Client: The target is a putative pterin-4-alpha-carbinolamine dehydratase, and the binder is an antibody Fv.

Target sequence: MKLSEENCRPIEKGERPLSGSEVQELSREVPGWAQRNAAIEREFSFKDFSEAMEFVNTVAGLAASEDHHPDISIMYNKVGLRLETHKIGGLSRNDFILAAKIDEMKAH

Starting design: VH: QVQLVQSGAEVKKPGASVKVSCKASGYTSTNSFFHWVRQAPGQGLEWMGRILIVTGFAKYAPRLQDRVTMTRDTSTSTVYMELSSLRSEDTAVYYCARHGSTNNSVYWGQGTTVTVSS VL: DVVMTQSPLSLPVTLGQPASISCKSSQSLLDSNGDLYIHWFQQRPGQSPRRLIYKTSNLDSGVPDRFSGSGSGTDFTLKISRVEAEDVGVYYCMQSSYTTSTFGQGTRLEIK

Folding the sequences together gives this model.
Amino acid sequence: MKLSEENCRPIEKGERPLSGSEVQELSREVPGWAQRNAAIEREFSFKDFSEAMEFVNTVAGLAASEDHHPDISIMYNKVGLRLETHKIGGLSRNDFILAAKIDEMKAH
Amino acid sequence: QVQLVQSGAEVKKPGASVKVSCKASGYTSTNSFFHWVRQAPGQGLEWMGRILIVTGFAKYAPRLQDRVTMTRDTSTSTVYMELSSLRSEDTAVYYCARHGSTNNSVYWGQGTTVTVSS
Amino acid sequence: DVVMTQSPLSLPVTLGQPASISCKSSQSLLDSNGDLYIHWFQQRPGQSPRRLIYKTSNLDSGVPDRFSGSGSGTDFTLKISRVEAEDVGVYYCMQSSYTTSTFGQGTRLEIK
């Protein structure tokens, strides 16, 4: 089952973050996302501000439906997304599930 | 695996509306875009718009945006396209298509003939 | 709106000979990742369209390797190295963006 076909699940306190090897394996499914500290990040570029905002609103709707939210930075026609799981102080499978779903939405 | 099955042919009078359905069977992701494309007799393909099933967010071709509405029902994996204020030039075959989650997957419905005659 | 202009609109070809279809966009299709979101579709008589090529040059599954795509910026080409009888139909280029998509007018490929 592809990551993009899974759904995010509630993360319980005390769960461990993904290991480095687990992150490396999952990162192969989302090759445009780079690990930075305890997060994964990706920048998306668009034709103009209007197109960037359409993407942001679509990501916001997806995040709400999964109850898992990225940090979103908007710089005119560029959108930066950062995913992490604060409750466990690191990356969870949810971060990669949402990254994969976002990649599908951009791959119009 | 995935099949898109569209509702049946329709005959309408000018000024009426039509609503075409497209049901996905088999497994399909709710984060996929569904597109609507139409083709008038003897003419080329015209992109009408797209909808993301998980959010219901849609974008429409500027030429049609005042007359087209796309909706979805996530519980039945069905998308809908409604075109209002029909004109004879809206006579066409209407296709739904799903762009897959991978670059290798595009699924098309069988097409729905809509005839608008005065 | 991005306008996609195809040429020729009618393409009679002798079996076994190459064919080339041009598509030009009214503005650059290049995104910041270097991807060109232009795709090629084939529609055989009486059938739904079928995608042949996505993102300029990537062949869809099950499409024969005699089909190829290329291009840059605003100029794109679909080539068939040796036309077969089953290639008869209408070919469309399509650009996609996050906000809208646009088809070319189509090119009718026929056997002489």

How does the antibody sit?

Consultant: Every verdict on binding here is computed from the interfaces of predicted structures, with nothing measured. Numbering runs sequentially along each chain.

The antibody covers a mostly helical surface. Light Y98 nestles among target F46, E51, E54, F55, T58, K106 and H108, while heavy F33 and L52 meet target M105. Salt bridges join heavy K59 to target E54 and light D31 to target K106. This is our first template, meaning the best design so far.

Client: What does heavy S29R do? The serine only grazes target S4 and E104.

Consultant: It is predicted to destabilize the complex. No reliable pose emerges, so the cause is uncertain, though arginine may be too large here.

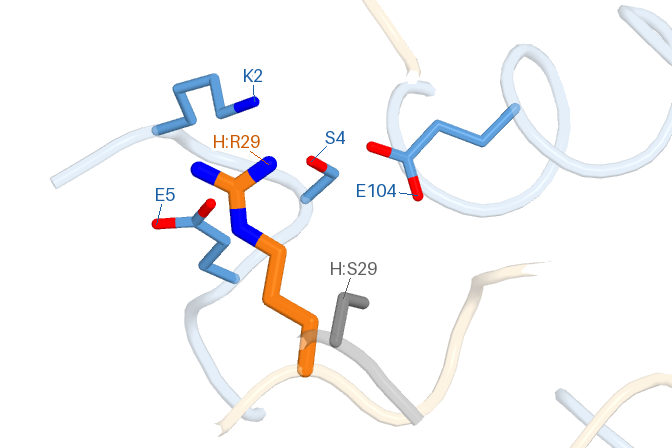
Heavy S29R is overlaid on the template's pose near target K2, S4, E5 and E104, with the old side chain gray, the new one orange and target residues blue. Dashes in these pictures mark polar contacts in a single prediction; the discussion ignores those that don't recur across predictions.

Client: And heavy Y27L/S101G with light S97G? The original residues hydrogen-bond to the target's E5 backbone, K2 and E51, respectively.

Consultant: This design is expected to reduce affinity. Its placement is unclear, but removing three hydroxyl groups plausibly costs hydrogen bonds.

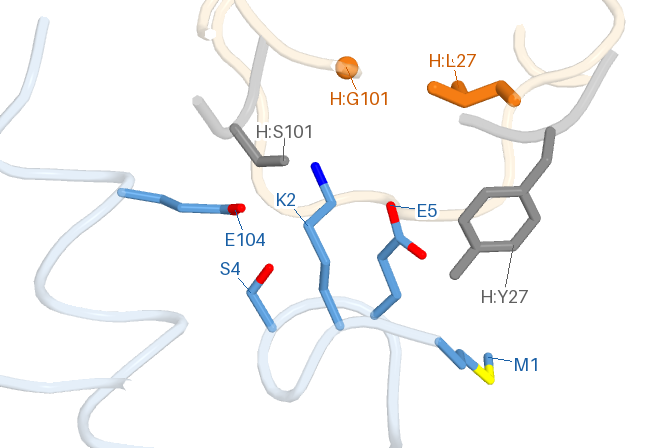
Heavy Y27L/S101G is overlaid on the template's pose near target K2, E5 and E104.

Client: How about heavy S29Y with light S32K/S97R? These serines respectively skim target S4 and E104, rest against S45, and bond to E51.

Consultant: The combination is predicted to be damaging. Three much larger side chains may crowd the interface, although there is no dependable geometry to confirm it.

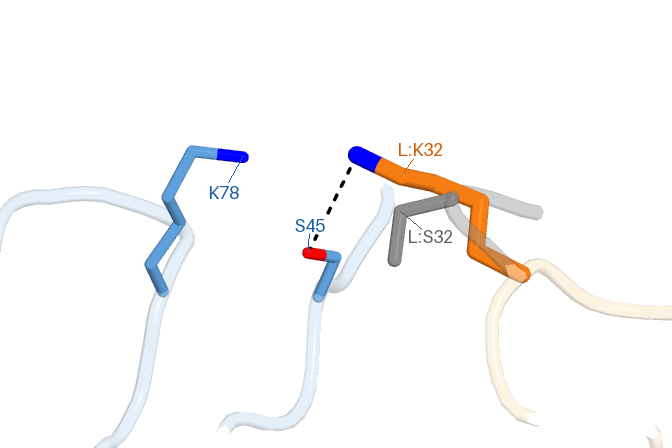
Light S32K is shown with target S45 and K78.

Client: Consider heavy N31W/L52N with light S97Y. Heavy N31 meets target K101 and E104, heavy L52 touches target M105, and light S97 bonds to target E51.

Consultant: These mutations are predicted to destabilize the complex, and the pose is unresolved. Added bulk or a polar group beside methionine could be responsible.

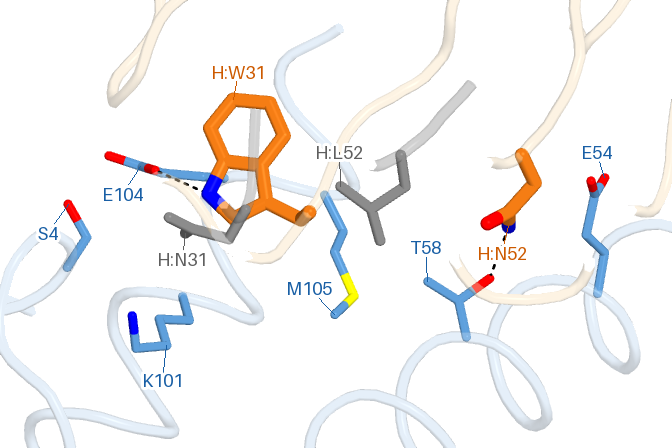
Heavy N31W/L52N is shown with target T58, K101, E104 and M105.

Client: What of heavy L52T/K59Y with light Y98E? The old residues supply contact with target M105, the bridge to E54, and the ring beside F46 and F55.

Consultant: Affinity is expected to fall. The new contacts are unknown, but the design removes a positive charge and adds a negative one near target E51 and E54, which probably suits that acidic patch poorly.

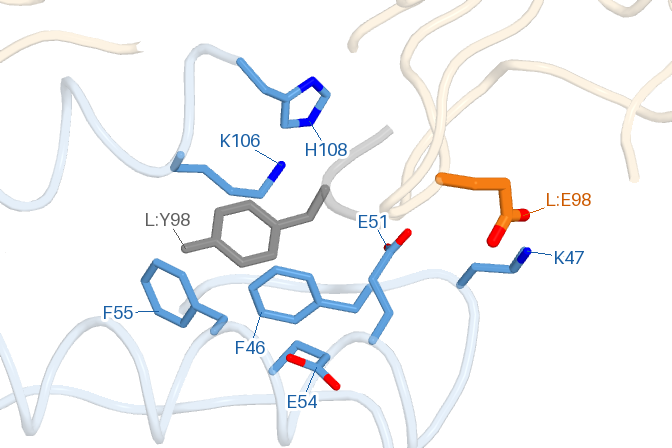
Light Y98E is overlaid on the template's pose among target F46, E51, E54 and F55.

Client: And light T99S alone? The threonine touches and hydrogen-bonds to target E51.

Consultant: On this template it is predicted to be damaging, with no trustworthy pose. Serine keeps the hydroxyl and loses only a methyl group, so the reason is unclear.

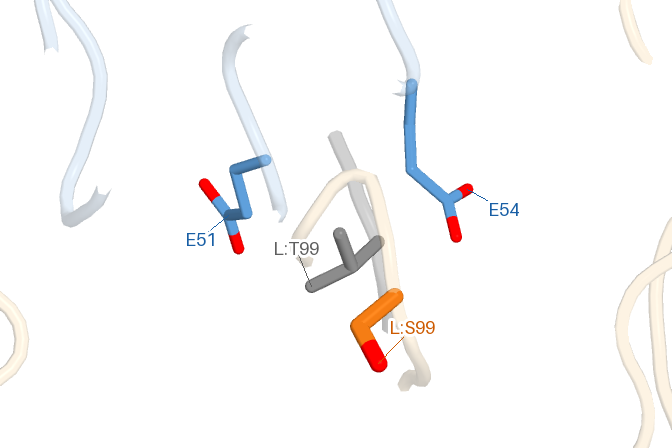
Light T99S is shown with target E51 and E54.

Client: What about light Y98W? The tyrosine sits in the pocket by target F46 and F55 and hydrogen-bonds to T58.

Consultant: It is predicted to stabilize the complex, and this design becomes the template. Tryptophan loses that hydrogen bond but keeps the packing, reaches target M105, and bonds through its backbone to target E51. The larger ring probably fills the pocket better. Elsewhere, heavy R50 bridges to target E54 and light Q27 bonds to target K47.

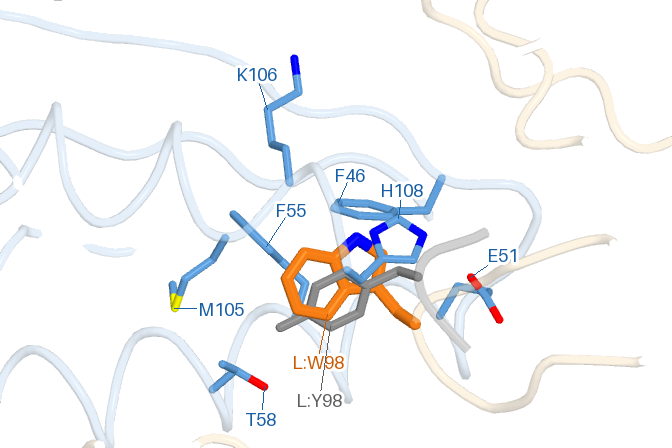
Light Y98W is shown among target F46, E51, F55, T58 and M105.

Client: How does heavy T55I with light S96Q/S97F fare? In order, the originals touch target G61, brush H108 and bond to E51.

Consultant: It is expected to reduce affinity. Two hydroxyl-bearing residues become larger and hydrophobic, which may fit badly, but without a settled pose that is conjecture.

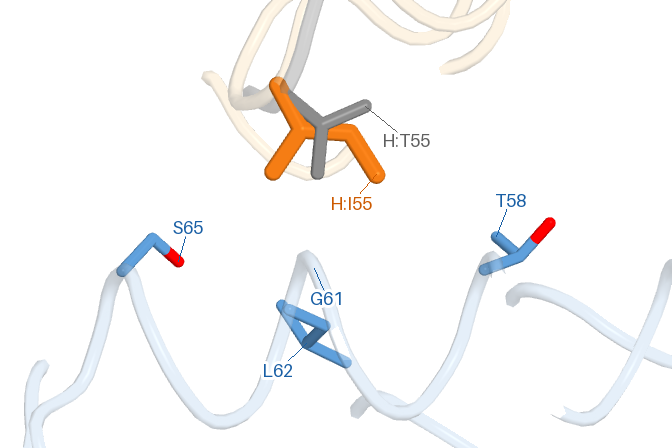
Heavy T55I is shown with target T58, G61, L62 and S65.

Client: And heavy N31S? The asparagine lies against target K101 and E104, bonding to E104 and the S4 backbone.

Consultant: It is predicted to be tolerated, with no clear gain, so the template stays. Serine keeps the target K101 contact and E104 bond, which may be what matters here. A backbone bond to target M105 appears, while those to S4 and E51 disappear.

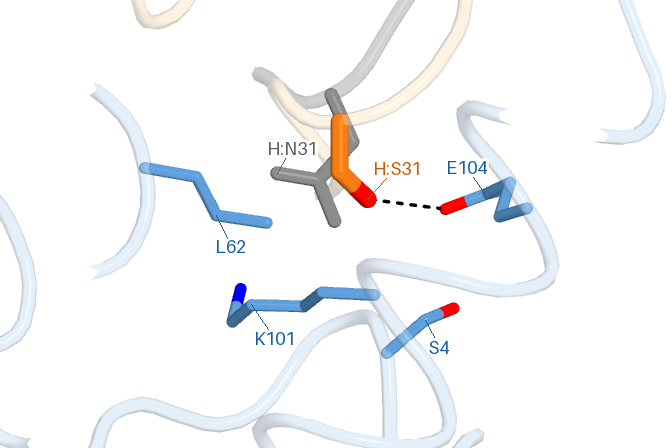
Heavy N31S is shown with target S4, K101 and E104.

Client: What about heavy G100H? The glycine has no consistent target contact.

Consultant: Here it is predicted to destabilize the complex, and the antibody cannot be placed reliably. Contacts don't explain this, though replacing glycine can alter a loop's shape.

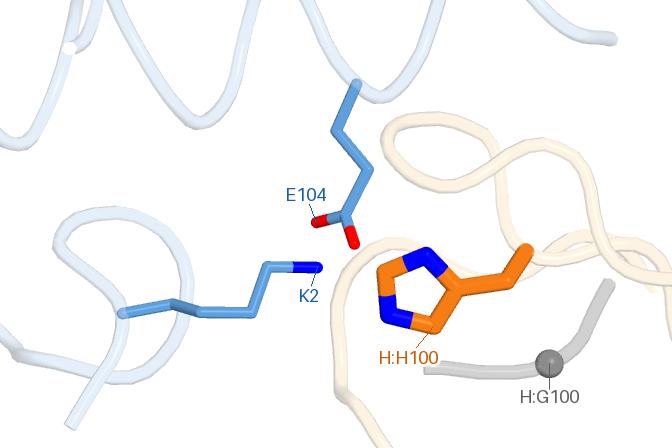
Heavy G100H is overlaid on the template's pose near target K2 and E104.

Client: Suppose heavy N31S comes with light N33D/S96Q. Heavy N31 meets target S4, K101 and E104, light N33 has no lasting partner, and light S96 grazes target H108.

Consultant: Together they are expected to enhance affinity, and all three enter the template. Light D33 forms a salt bridge with target R42, light Q96 rests against target H108, and heavy S31 retains target K101 and E104. The heavy R50 bridge and light Q27 bond are lost. Since heavy N31S alone is neutral, the light mutations probably contribute, perhaps through the new charge pair.

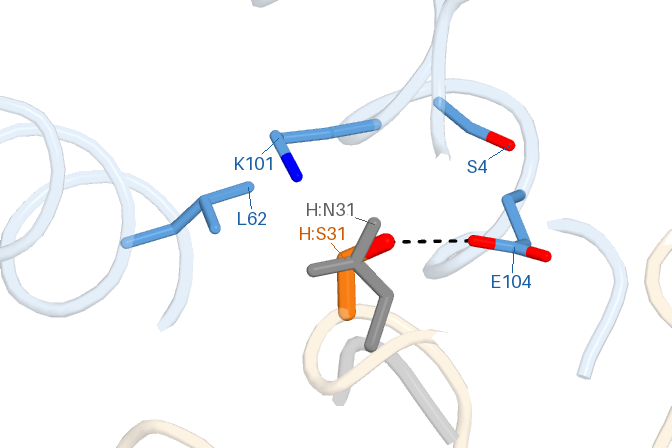
Heavy N31S is shown with target S4, L62, K101 and E104.

Client: How does heavy G100H behave on this template, where the glycine still lacks a regular partner?

Consultant: This time it is predicted to be tolerated, though it is not carried forward. Histidine just brushes target E5, and heavy T102 and light Q96 gain hydrogen bonds to the target. The mutation's cost apparently depends on the surrounding sequence.

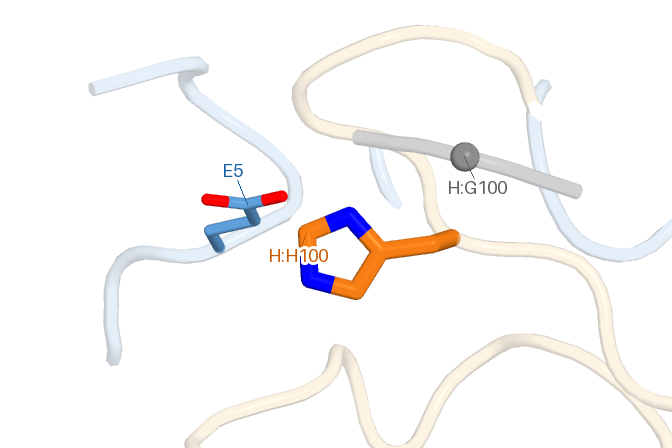
Heavy G100H is shown with target E5.

Client: And heavy Y27E/F33W/S101N? The tyrosine contacts target E5, the phenylalanine M105 and H108, and the serine K2 and E5.

Consultant: Predicted affinity is about the same, so the template stands. Heavy E27 loses contact, and heavy N101 touches target E5 without the serine's hydrogen bonds. Heavy W33 adds contact with target T58 and a bond to the M105 backbone. Gains and losses may cancel.

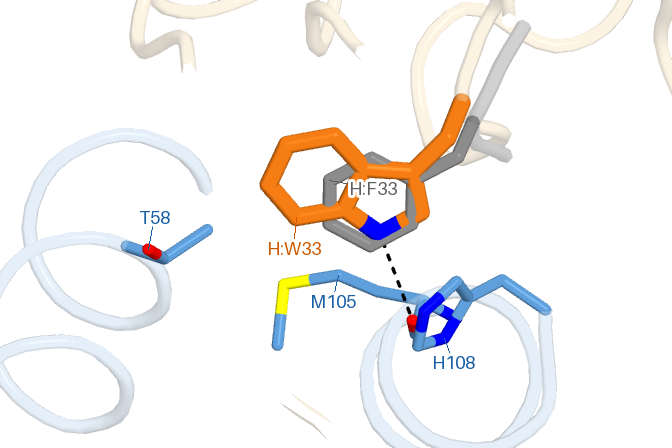
Heavy F33W is shown with target T58, M105 and H108.

Client: What about heavy H35S with light S32A/W98H? The histidine skims target H108, the serine touches S45, and the tryptophan occupies the pocket by F46 and F55.

Consultant: This is predicted to destabilize the complex severely, leaving no credible pose. A smaller, more polar ring probably underfills the pocket, but the other two mutations may share the blame.

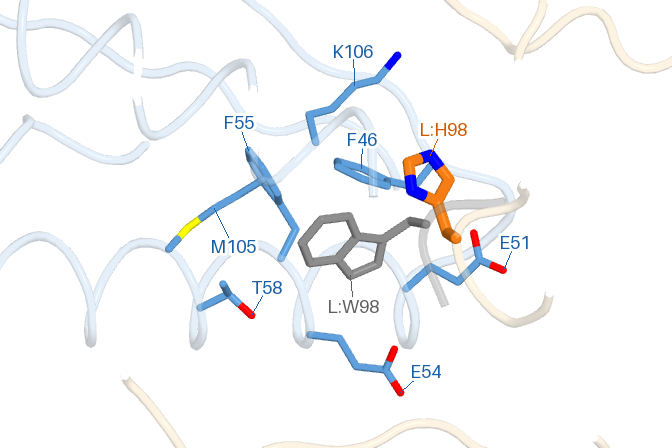
Light W98H is shown among target F46, E51, E54, F55 and M105.

Client: Consider heavy F33W with light L36D/Q96S. Heavy F33 lies against target M105 and H108, light L36 has no stable contact, and light Q96 touches target H108.

Consultant: The set is predicted to be advantageous and becomes the template. Heavy W33 keeps the packing and bonds to the target M105 backbone, plausibly through the ring NH that phenylalanine lacks. Light D36 finds no partner, and the restored light S96 still meets target H108. Heavy R98 also gains a bridge to target E104, while light T99 loses its bond to target E51. No single mutation can take the credit.

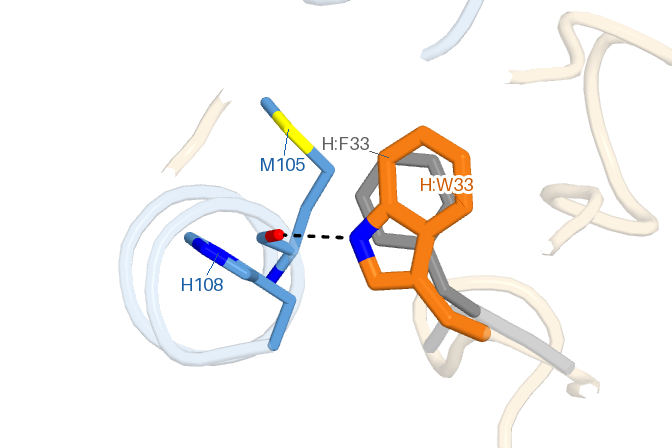
Heavy F33W is shown with target M105 and H108.

Client: And heavy L52F/N104K with light T99S? The leucine touches target M105, the asparagine nothing consistently, and the threonine target E51.

Consultant: This design is expected to enhance affinity and takes over as template. Heavy F52 spans target T58, L62 and M105, light S99 hydrogen-bonds to target E51, and heavy K104 stays unengaged. Heavy T30 and H35 gain hydrogen bonds, while heavy F57 loses some packing and heavy R98 its bridge. Broader hydrophobic coverage is a plausible cause, though it is not isolated. Light T99S, unfavorable alone earlier, is evidently acceptable in this company.

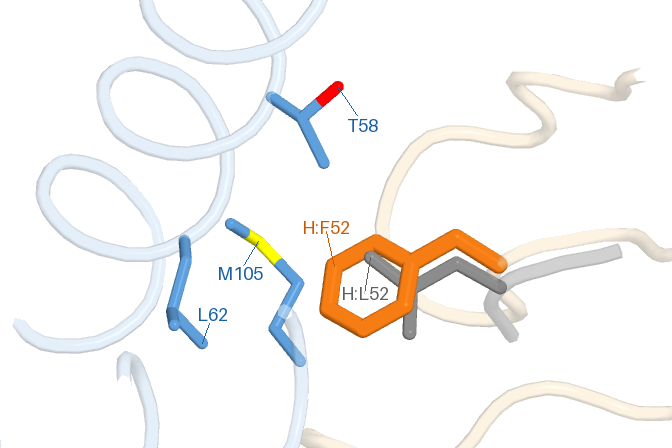
Heavy L52F is shown with target T58, L62 and M105.

Client: What does light S32D do? The serine now makes only glancing contact with target S45.

Consultant: It is predicted to be damaging, so the template is unchanged. Aspartate presses against target S45 and bonds to its backbone, while heavy S101 loses packing against target E5. Partly burying a charge may cost more than the new bond returns.

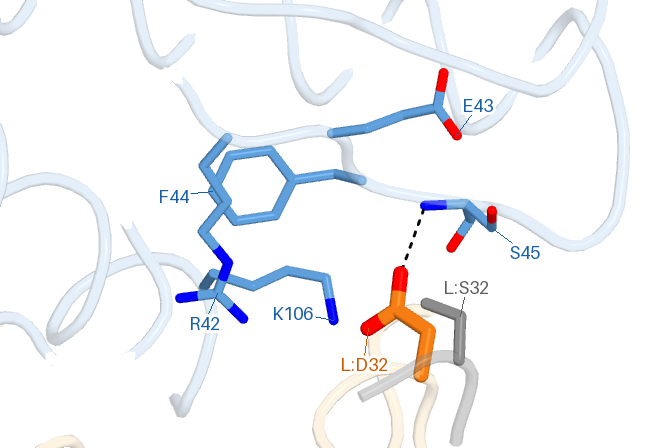
Light S32D is shown with target R42, E43, S45 and K106.

Client: Which design comes out best overall?

Consultant: The one carrying heavy N31S/F33W/L52F/N104K and light N33D/L36D/Y98W/T99S. It is predicted to form a far more stable complex than the starting design, with a confidently modelled interface.

Its sequence is: VH: QVQLVQSGAEVKKPGASVKVSCKASGYTSTSSWFHWVRQAPGQGLEWMGRIFIVTGFAKYAPRLQDRVTMTRDTSTSTVYMELSSLRSEDTAVYYCARHGSTNKSVYWGQGTTVTVSS VL: DVVMTQSPLSLPVTLGQPASISCKSSQSLLDSDGDDYIHWFQQRPGQSPRRLIYKTSNLDSGVPDRFSGSGSGTDFTLKISRVEAEDVGVYYCMQSSWSTSTFGQGTRLEIK

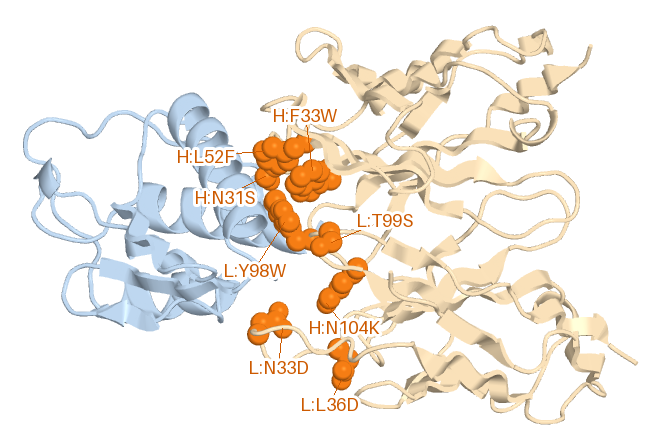
The whole final complex is shown with the target pale blue, the binder pale orange and side chains that differ from the start as orange spheres.

Client: So what does this target want from a binder?

Consultant: The predictions favor large aromatic side chains at the center. The clearest case is light W98 against target F46 and F55, since that mutation helps on its own. Heavy W33 on target M105 and H108, and heavy F52 across target T58, L62 and M105, have support only in combinations.

Around them, the predictions favor complementary charges, with heavy K59 facing target E51 and E54 and light D31 facing target K106. Small polar residues supply hydrogen bonds: heavy T30, S31 and S101 to target K101, E104 and E5, respectively, and light S99 to target E51. Heavy H35, heavy H99 and light S97 hold the backbone of target H108.

They disfavor arginine at heavy 29 and aspartate at light 32. With less certainty, because those mutations come in groups, they also argue against replacing light S97 or putting a smaller polar or acidic residue at light 98.